Scientist: The target is Immunity protein 22, from Bacilli: MKTDNTVSIWIGNFKNLTELENYIDLTYDDEGEIVVSDFFNDFKIDINDIDEDLIEKAVLPNETNDISIILRTASYEEQLLCKLNALESLTINKGNTVVLIYNYAYDGSVKSSDYLNFITSVDYR

The starting antibody Fv, numbered sequentially along each chain, is: VH: QITLKESGPTLVKPTQTLTLTCTFSGFSRSISSVGASWIRQPPGKALEWLASIFLGDYKTNNPSLKSRLTVTKDTSKNQVVLTMTNMDPVDTATYYCARPDGSYSATLILAIWGQGTLVTVSS VL: DIQMTQSPSSLSTSVGDRVTITCRASQDINDFLAWYQQKPGKAPKLLIYAATRLESGVASRFSGSGSGTDFTFTISSLQPEDVATYFCQQTFDRTLTFGQGTKLEIK

Predicted complex (target, then binder):
């Protein structure tokens, strides 16, 4: 659901950024129609609810369970870490990959795919 | 293949405002989600970071120059613009724009650089 | 600000020699470090990112190692075209900082 000031967060594992891009990035066919990526299909996300320009993603060289390292590259890192560190039961499995969709509150209907786990949604501002 | 080119004046008088434009060419996606940075290098000296702009117009400026710098992004023209006020002869440098490679916006790795433009500040 | 201290400031050596340049961060930056080559009159060129990863198209004689605060850049066998200034950069914090550079020359 399109939701101002909210970010939805996924963490997981990819070999490299190219493979993450292939999984997530929206593309266009020869007729100019959007081709929905496997990420949006796997998590049953309506692409009309998201702003493609507000997706951040990174693949780190090494796996970690330290959220402060995973989010090092995030635009609102400080605000996100503040909110996530306040969540009592939050633990993350080792991962090298983060996906952030800003101004979107994912409903959590699918918890994981082969590559990514939905973690939570928090307000980033 | 993505290329960057800096444009603007090469000679500026003290106290004037410098405006430099970085134009992105040859890529398949909007620059709205991709970061860009401005870096300068005085002749024979080290690189100095000036400012960066990221996703959603999130901006960071070098704290020592913060009051003099403005960075903006025009995604419709694939341009990033740097404005630097109150120029002084010590600001004489080659000015570069640079960015990460790929579509992710949060990296600070400067994979692609413009050729640079020398800006001389003198009377 | 994360201060990046690079050494030596200059180095003169022979073709075929092994070259080692070091970079130290004022705080733990994990592996968020890049190395650049800058030839006279040219923009910097990315050689290594994430401390150890070679950028596409970069010769295999270049390598990087280290993590935390201490990092090393190595040219295994110096070639004439490697005459340049080399910079490290931390990619950990959005207040970007560079080492002061190492000017590499051939005797």
């Amino acid at each position: 659901m399109k939701t101002d000031n909210t970010v939805s967060i996924w963490i997981g594992n990819f070999k490299n950024l190219t493979e993450l891009e292939n999984y997530i990035d929206l593309t266009y066919d020869d007729e100019g129609e959007i081709v929905v990526s496997d990420f949006f299909n796997d998590f049953k996300i309506d692409i009309n609810d998201i702003d493609e320009d507000l997706i951040e993603k990174a693949v780190l060289p090494n796996e970690t369970n330290d959220i402060s390292i995973i989010l090092r590259t995030a635009s609102y890192e400080e605000q996100l870490l503040c909110k996530l560190n306040a969540l009592e039961s939050l633990t993350i499995n080792k991962g090298n990959t983060v996906v952030l969709i800003y101004n979107y509150a994912y409903d959590g209907s699918v918890k994981s795919s082969d590559y990514l786990n939905f973690i939570t949604s928090v307000d980033y501002r | 293949q993505i290329t960057l080119k800096e444009s603007g004046p090469t000679l500026v008088k003290p106290t004037q405002t410098l405006t430099l434009t970085c134009t992105f060419s040859g890529f398949s996606r909007s620059i709205s989600s991709v970061g860009a940075s401005w870096i300068r290098q005085p002749p024979g000296k080290a690189l100095e970071w000036l400012a960066s702009i990221f996703l959603g117009d999130y901006k960071t400026n070098n704290p020592s120059l913060k009051s003099r710098l403005t960075v903006t992004k025009d995604t419709s023209k694939n341009q990033v613009v740097l404005t630097m006020t109150n120029m002084d002869p010590v600001d004489t440098a080659t000015y570069y724009c640079a960015r990460p490679d790929g579509s992710y916006s949060a990296t600070l790795i400067l994979a692609i650089w413009g050729q640079g433009t020398l800006v001389t500040v003198s009377s | 600000d994360i201060q990046m201290t690079q050494s030596p400031s200059s180095l003169s050596t022979s073709v075929g020699d092994r070259v080692t340049i070091t970079c130290r961060a004022s705080q733990d930056i994990n592996d968020f470090l890049a190395w650049y080559q800058q030839k006279p009159g040219k923009a910097p060129k990315l050689l290594i990112y994430a401390a150890t990863r070679l950028e596409s198209g970069v010769a295999s004689r270049f390598s990087g190692s280290g993590s935390g605060t201490d990092f090393t850049f190595t040219i295994s066998s110096l070639q004439p075209e490697d005459v340049a200034t080399y910079f490290c950069q931390q990619t950990f914090d959005r207040t970007l900082t560079f080492g002061q550079g190492t000017k590499l020359e051939i005797k």

Colleague: Every structure here is computed, and each effect comes from comparing predicted interfaces rather than from measurement.

Scientist: What does light-chain p.Phe92Asp do in CDR-L3?

Colleague: Predicted binding is greatly reduced. Phe92 rests against target Arg72, whereas the aspartate variant cannot be placed reliably on the target. Opposite charges might seem a good match, but this arginine may prefer a broad ring to lie against.

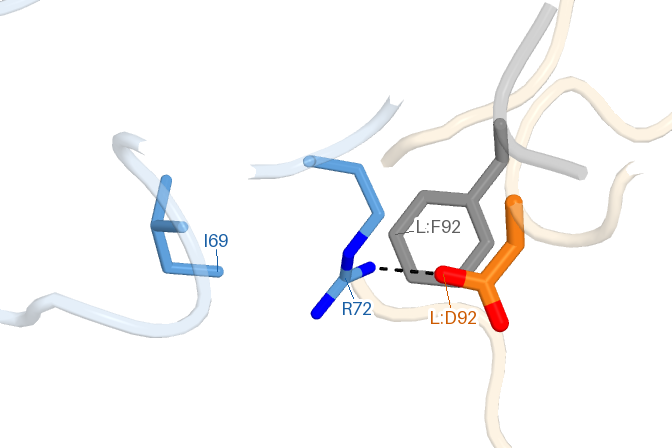
Light-chain p.Phe92Asp, with the old side chain gray, the new one orange, and target Ile69 and Arg72 blue. Only one of the repeated predictions is pictured each time, with dashes for its possible hydrogen bonds; the description keeps to bonds found in a majority of the models.

Scientist: And light-chain p.Phe92Tyr?

Colleague: Predicted binding is essentially unchanged, so Phe92 stays. Tyrosine keeps the packing on target Arg72 and adds hydrogen bonds to it, suggesting that the shared ring matters more than the extra bonds.

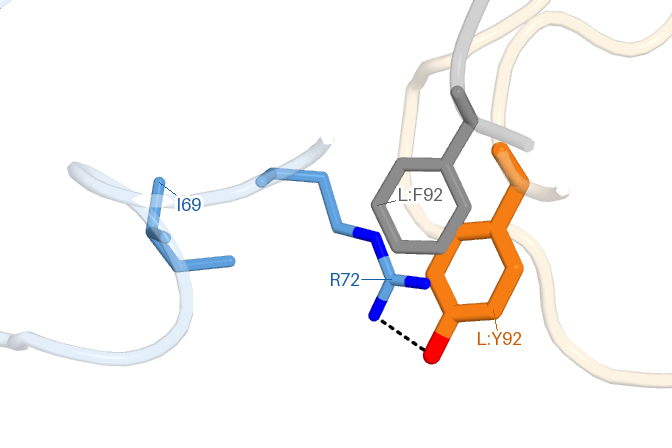
Light-chain p.Phe92Tyr beside target Ile69 and Arg72.

Scientist: What about heavy-chain p.Tyr58Asp in CDR-H2?

Colleague: It ranks higher and becomes the running best. Aspartate retains tyrosine's contacts with target Ser75 and Tyr76 and adds a hydrogen bond to the Tyr76 backbone. Neighboring heavy-chain Asp57 also bonds to Tyr76, though heavy-chain Arg29 loses its salt bridge to target Asp25. A short hydrogen-bond acceptor seems to suit this target loop.

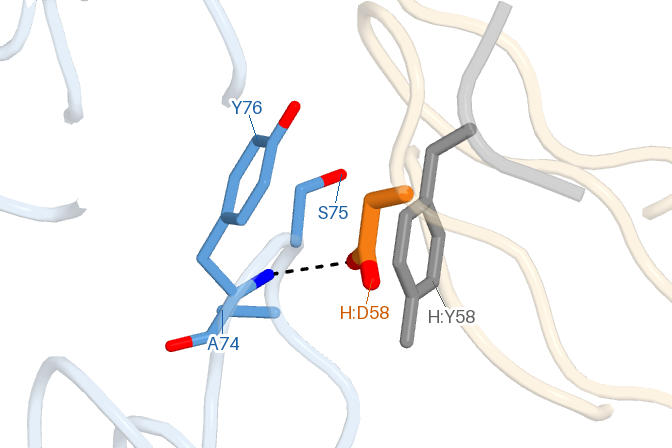
Heavy-chain p.Tyr58Asp with target Ala74, Ser75 and Tyr76.

Scientist: This step combines heavy-chain p.Ser105Lys with light-chain p.Phe32Tyr and p.Phe92Met. How does it fare?

Colleague: The predicted effect is strongly negative. Beforehand, Ser105 in CDR-H3 grazes target Glu56 and Lys57, Phe32 in CDR-L1 lies against target Ile69 and Arg72, and Phe92 also meets Arg72. Afterward, the modelled complex is too uncertain to read, and no single mutation can be blamed.

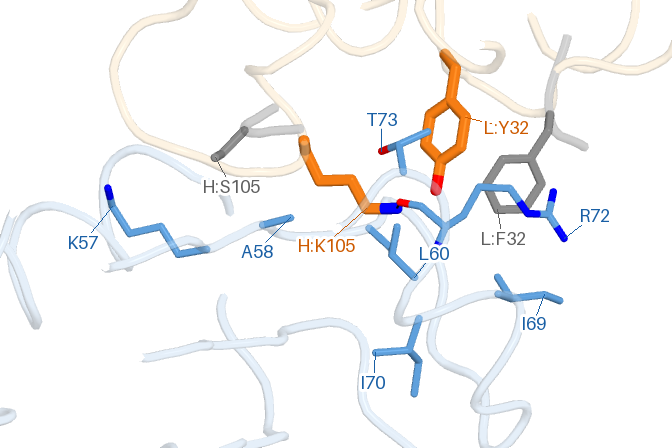
Heavy-chain p.Ser105Lys and light-chain p.Phe32Tyr with target Lys57, Ala58, Ile69 and Arg72.

Scientist: What of heavy-chain p.Gly56Ala with light-chain p.Arg53Val?

Colleague: Predicted binding is improved, and both join the running best. In CDR-H2, Gly56 only brushes target Tyr76, while alanine nestles against Tyr76 and Tyr124 and forms backbone hydrogen bonds with Tyr76 and Arg125. In CDR-L2, valine keeps arginine's packing on target Pro61 but gives up hydrogen bonds to Pro61 and Asn62. This step alone cannot divide the credit.

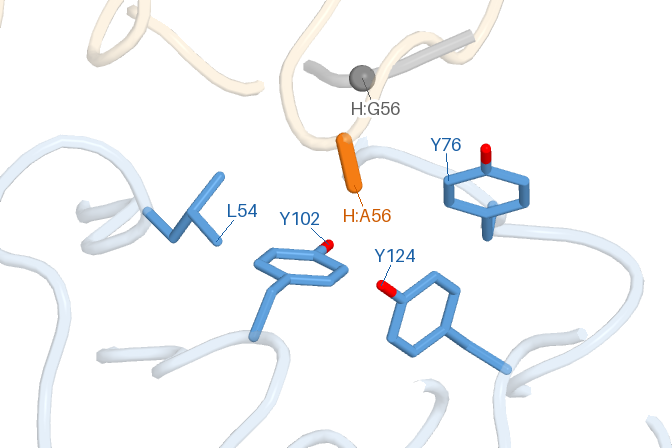
Heavy-chain p.Gly56Ala among target Leu54, Tyr76, Tyr102 and Tyr124.

Scientist: What happens with the reversal, light-chain p.Val53Arg?

Colleague: It ranks about level, and valine stays. Both residues contact target Pro61, and arginine's restored bond to its backbone brings no evident benefit. That points toward heavy-chain Ala56 as the source of the preceding gain.

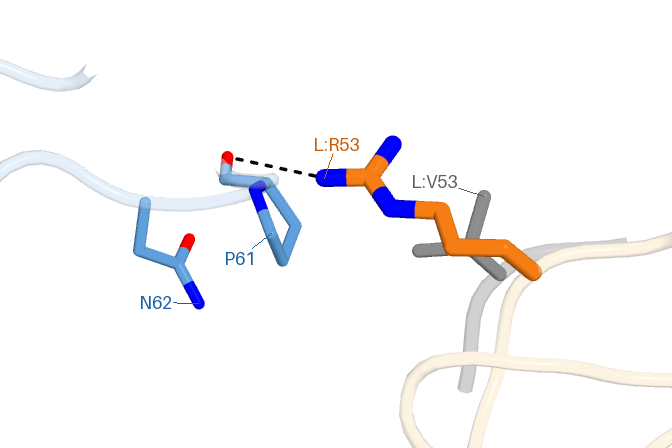
Light-chain p.Val53Arg beside target Pro61 and Asn62.

Scientist: And heavy-chain p.Ser103Thr in CDR-H3?

Colleague: The predicted effect is neutral, so serine remains. It skims target Leu17 and Lys57, and threonine only just reaches Leu17, apparently leaving the added methyl little to do.

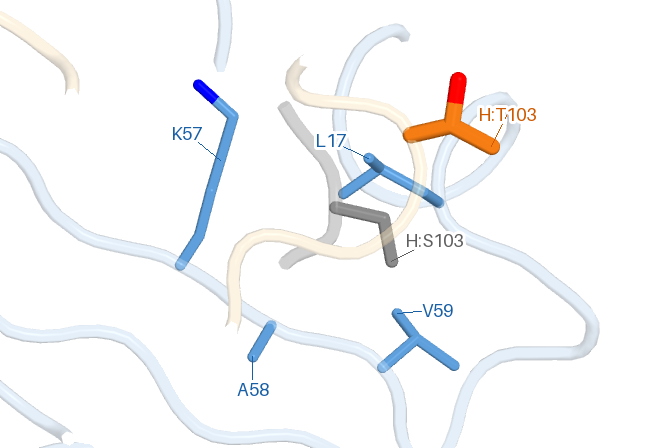
Heavy-chain p.Ser103Thr near target Leu17 and Lys57.

Scientist: How do heavy-chain p.Ser30His and p.Ala56Lys do together?

Colleague: The pair ranks lower and is dropped. In CDR-H1, histidine extends serine's faint contact with target Asp53 to nearby residues, all glancingly. Lys56 keeps alanine's contacts and reaches target Leu54, but puts positive charge near target Arg125. Repulsion is a plausible cause, though the histidine may contribute.

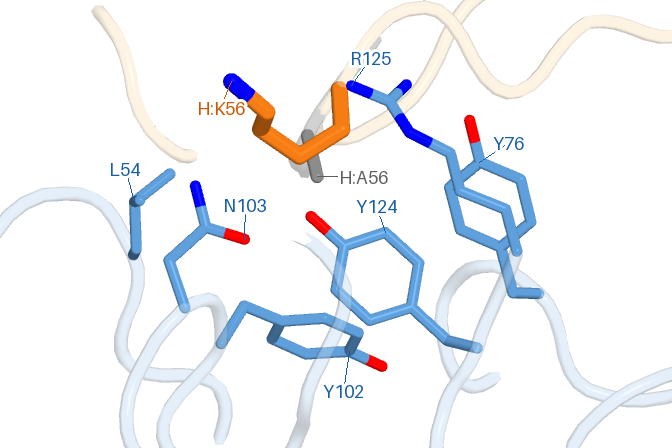
Heavy-chain p.Ala56Lys with target Leu54, Tyr76, Tyr124 and Arg125.

Scientist: What about heavy-chain p.Arg29Gln and p.Ala56Gly with light-chain p.Val53Ile?

Colleague: Predicted binding is about the same, and none is kept. In CDR-H1, Arg29 has no stable partner at this stage, and glutamine hardly reaches target Asp25. Isoleucine meets target Pro61 as valine does. Glycine loses alanine's packing and backbone bonds, but hydrogen bonds appear elsewhere, to target Asp53, Ala74 and Tyr76. These may compensate, so alanine's advantage seems to depend on context.

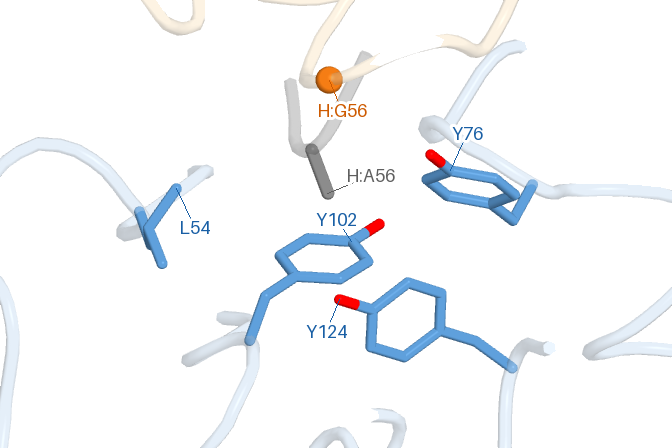
Heavy-chain p.Ala56Gly among target Leu54, Tyr76, Tyr102 and Tyr124.

Scientist: And heavy-chain p.Tyr104Phe with p.Ala106Leu, both in CDR-H3?

Colleague: The ranking hardly moves, so the running best stands. The ring at 104 trades a marginal contact with target Lys57 for one with Leu17. Leucine keeps alanine's contacts with target Glu56, Thr73 and Ala74 and adds Lys57, Ala58 and Leu100. The contacts do not explain why this extra packing earns nothing.

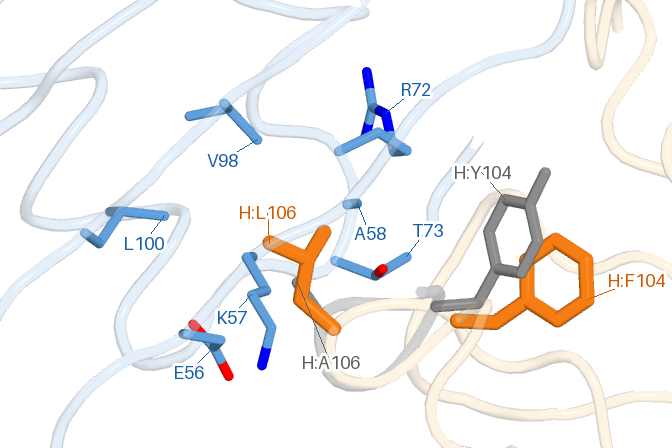
Heavy-chain p.Ala106Leu and p.Tyr104Phe with target Glu56, Lys57, Ala58, Thr73 and Leu100.

Scientist: What does heavy-chain p.Ser103Gly do?

Colleague: It leaves predicted binding much as it is, and is not adopted. Like serine, glycine lies at the fringe of target Leu17 and Lys57, and it also grazes Ala58. This side chain appears to contribute little.

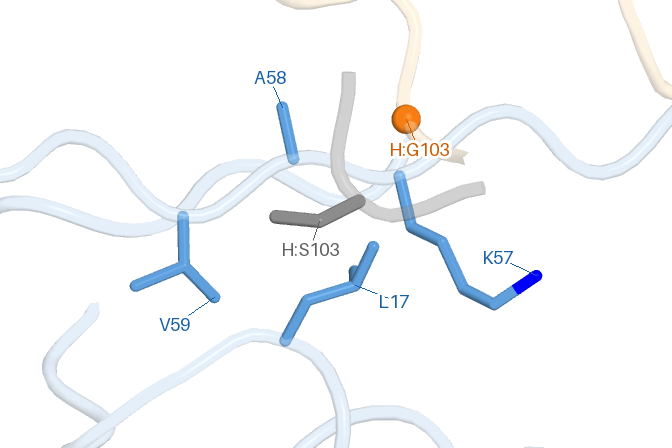
Heavy-chain p.Ser103Gly near target Leu17, Lys57 and Ala58.

Scientist: And light-chain p.Ala50Leu in CDR-L2?

Colleague: The predicted effect is neutral, and alanine stays. Either residue sits against target Pro61, so the larger side chain finds no new partner. Meanwhile, heavy-chain Ala106 loses its backbone bond to target Thr73.

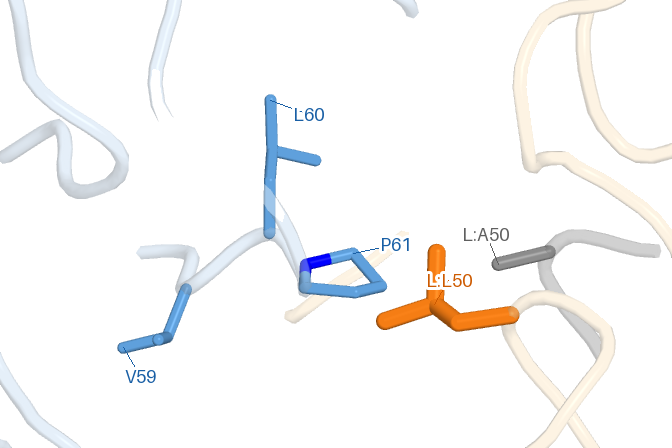
Light-chain p.Ala50Leu beside target Val59, Leu60 and Pro61.

Scientist: This step brings heavy-chain p.Asp58Tyr, p.Ser103Leu and p.Ala106Arg. What follows?

Colleague: Predicted binding is reduced, and all are discarded. Tyrosine keeps the packing at 58 but loses aspartate's bond to the target Tyr76 backbone. Leu103 remains peripheral, and Arg106 forfeits alanine's contacts with target Glu56, Thr73 and Ala74. The loss fits the earlier preference for Asp58, but these mutations are not separated here.

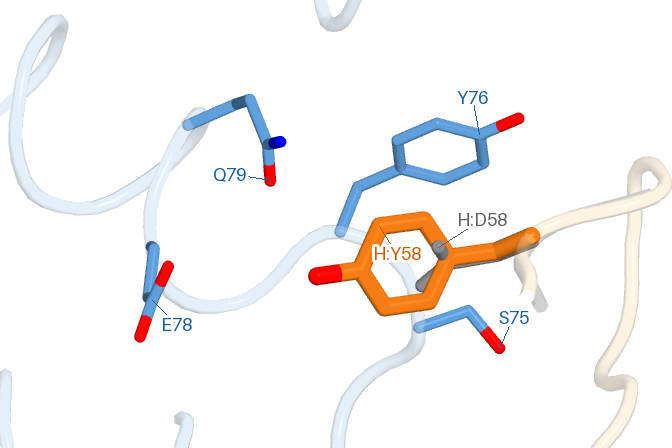
Heavy-chain p.Asp58Tyr with target Ser75, Tyr76 and Glu78.

Scientist: What about heavy-chain p.Ala56Phe?

Colleague: It ranks lower, so alanine remains. The ring contacts target Leu54, Ser75, Tyr76 and Tyr102, but the antibody shifts and alanine's backbone bonds to Tyr76 and Arg125 disappear. Heavy-chain Leu55 and Asp58 also lose hydrogen bonds to the target. The ring is probably too bulky for CDR-H2 to stay seated.

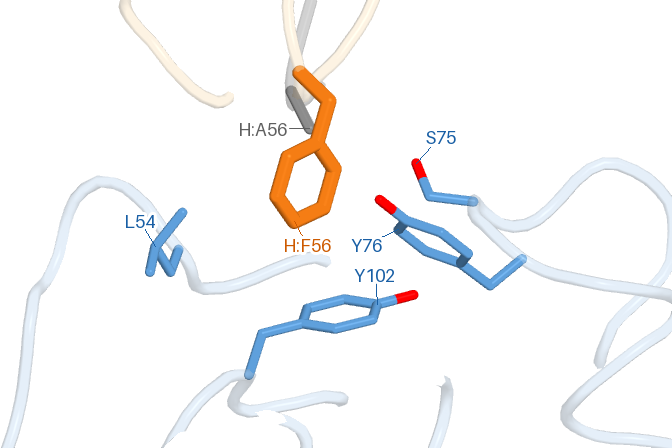
Heavy-chain p.Ala56Phe, with the old binder laid onto the new pose, near target Leu54, Ser75, Tyr76 and Tyr102.

Scientist: And heavy-chain p.Ser32Asn in CDR-H1?

Colleague: The predicted effect is positive, making this the running best. Serine's hydrogen bond to target Asp53 gives way to asparagine packing on the same residue, and heavy-chain Ala106 loses its bond to target Thr73. These changes do not readily explain the gain.

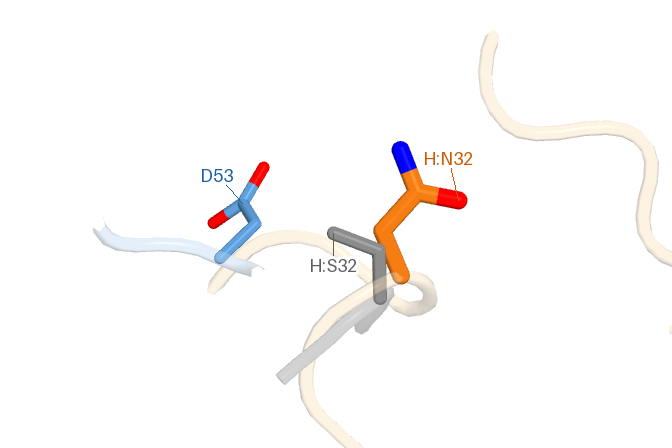
Heavy-chain p.Ser32Asn beside target Asp53.

Scientist: How do heavy-chain p.Arg29Lys, p.Leu55Ile and p.Leu108Ile fare?

Colleague: Together they rank higher and are carried forward. Arg29 by now bridges to target Asp25 again, and lysine does likewise, both lying near the like-charged target Lys57. In CDR-H2, Ile55 keeps leucine's contacts with target Leu54, Glu56 and Ser75 and adds Tyr102. In CDR-H3, Leu108 lacks a consistent partner, while isoleucine meets target Thr73, as light-chain Arg94 now does too. Branching nearer the backbone may improve the fit, but the credit belongs to the group.

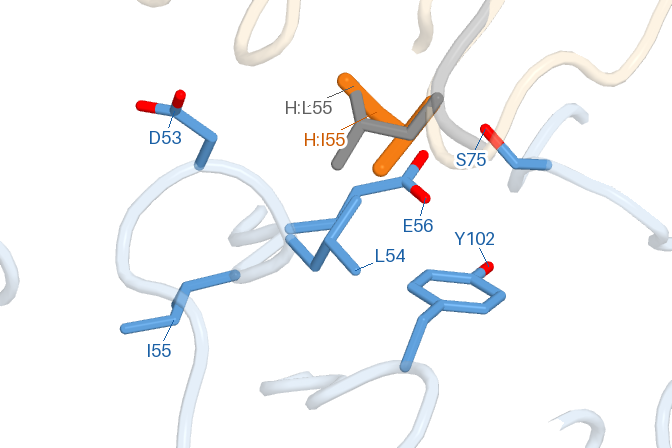
Heavy-chain p.Leu55Ile with target Leu54, Glu56, Ser75 and Tyr102.

Scientist: Which design is best overall?

Colleague: The one carrying heavy-chain p.Arg29Lys, p.Ser32Asn, p.Leu55Ile, p.Gly56Ala, p.Tyr58Asp and p.Leu108Ile, plus light-chain p.Arg53Val. It ranks far higher than the start, with a confidently predicted interface: VH: QITLKESGPTLVKPTQTLTLTCTFSGFSKSINSVGASWIRQPPGKALEWLASIFIADDKTNNPSLKSRLTVTKDTSKNQVVLTMTNMDPVDTATYYCARPDGSYSATIILAIWGQGTLVTVSS VL: DIQMTQSPSSLSTSVGDRVTITCRASQDINDFLAWYQQKPGKAPKLLIYAATVLESGVASRFSGSGSGTDFTFTISSLQPEDVATYFCQQTFDRTLTFGQGTKLEIK

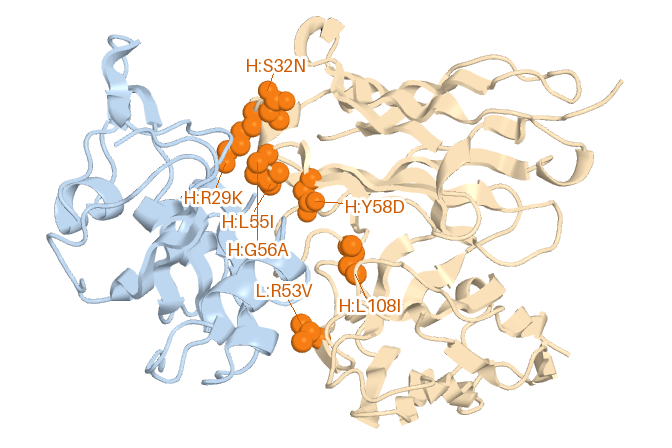
The final complex, with the target pale blue, the binder pale orange, and side chains that differ from the start as orange spheres.

Scientist: What does this target want from a binder?

Colleague: The predictions favor CDR-H2 held close to target Ser75 and Tyr76 by hydrogen bonds. On the heavy chain, that means a branched hydrophobic residue at 55, a small one such as alanine at 56, and aspartate at 58. Asparagine is favored at heavy-chain 32, facing target Asp53, while heavy-chain Lys29, Ile55 and Ile108 are supported only as a set. Target Arg72 appears to want an aromatic ring at light-chain 92, with light-chain Phe32 alongside.

Light-chain 50 and 53 tolerate the replacements tried, as heavy-chain 103 does small residues. The predictions disfavor aspartate at light-chain 92 and bulk at heavy-chain 56, and possibly positive charge there too, next to target Arg125.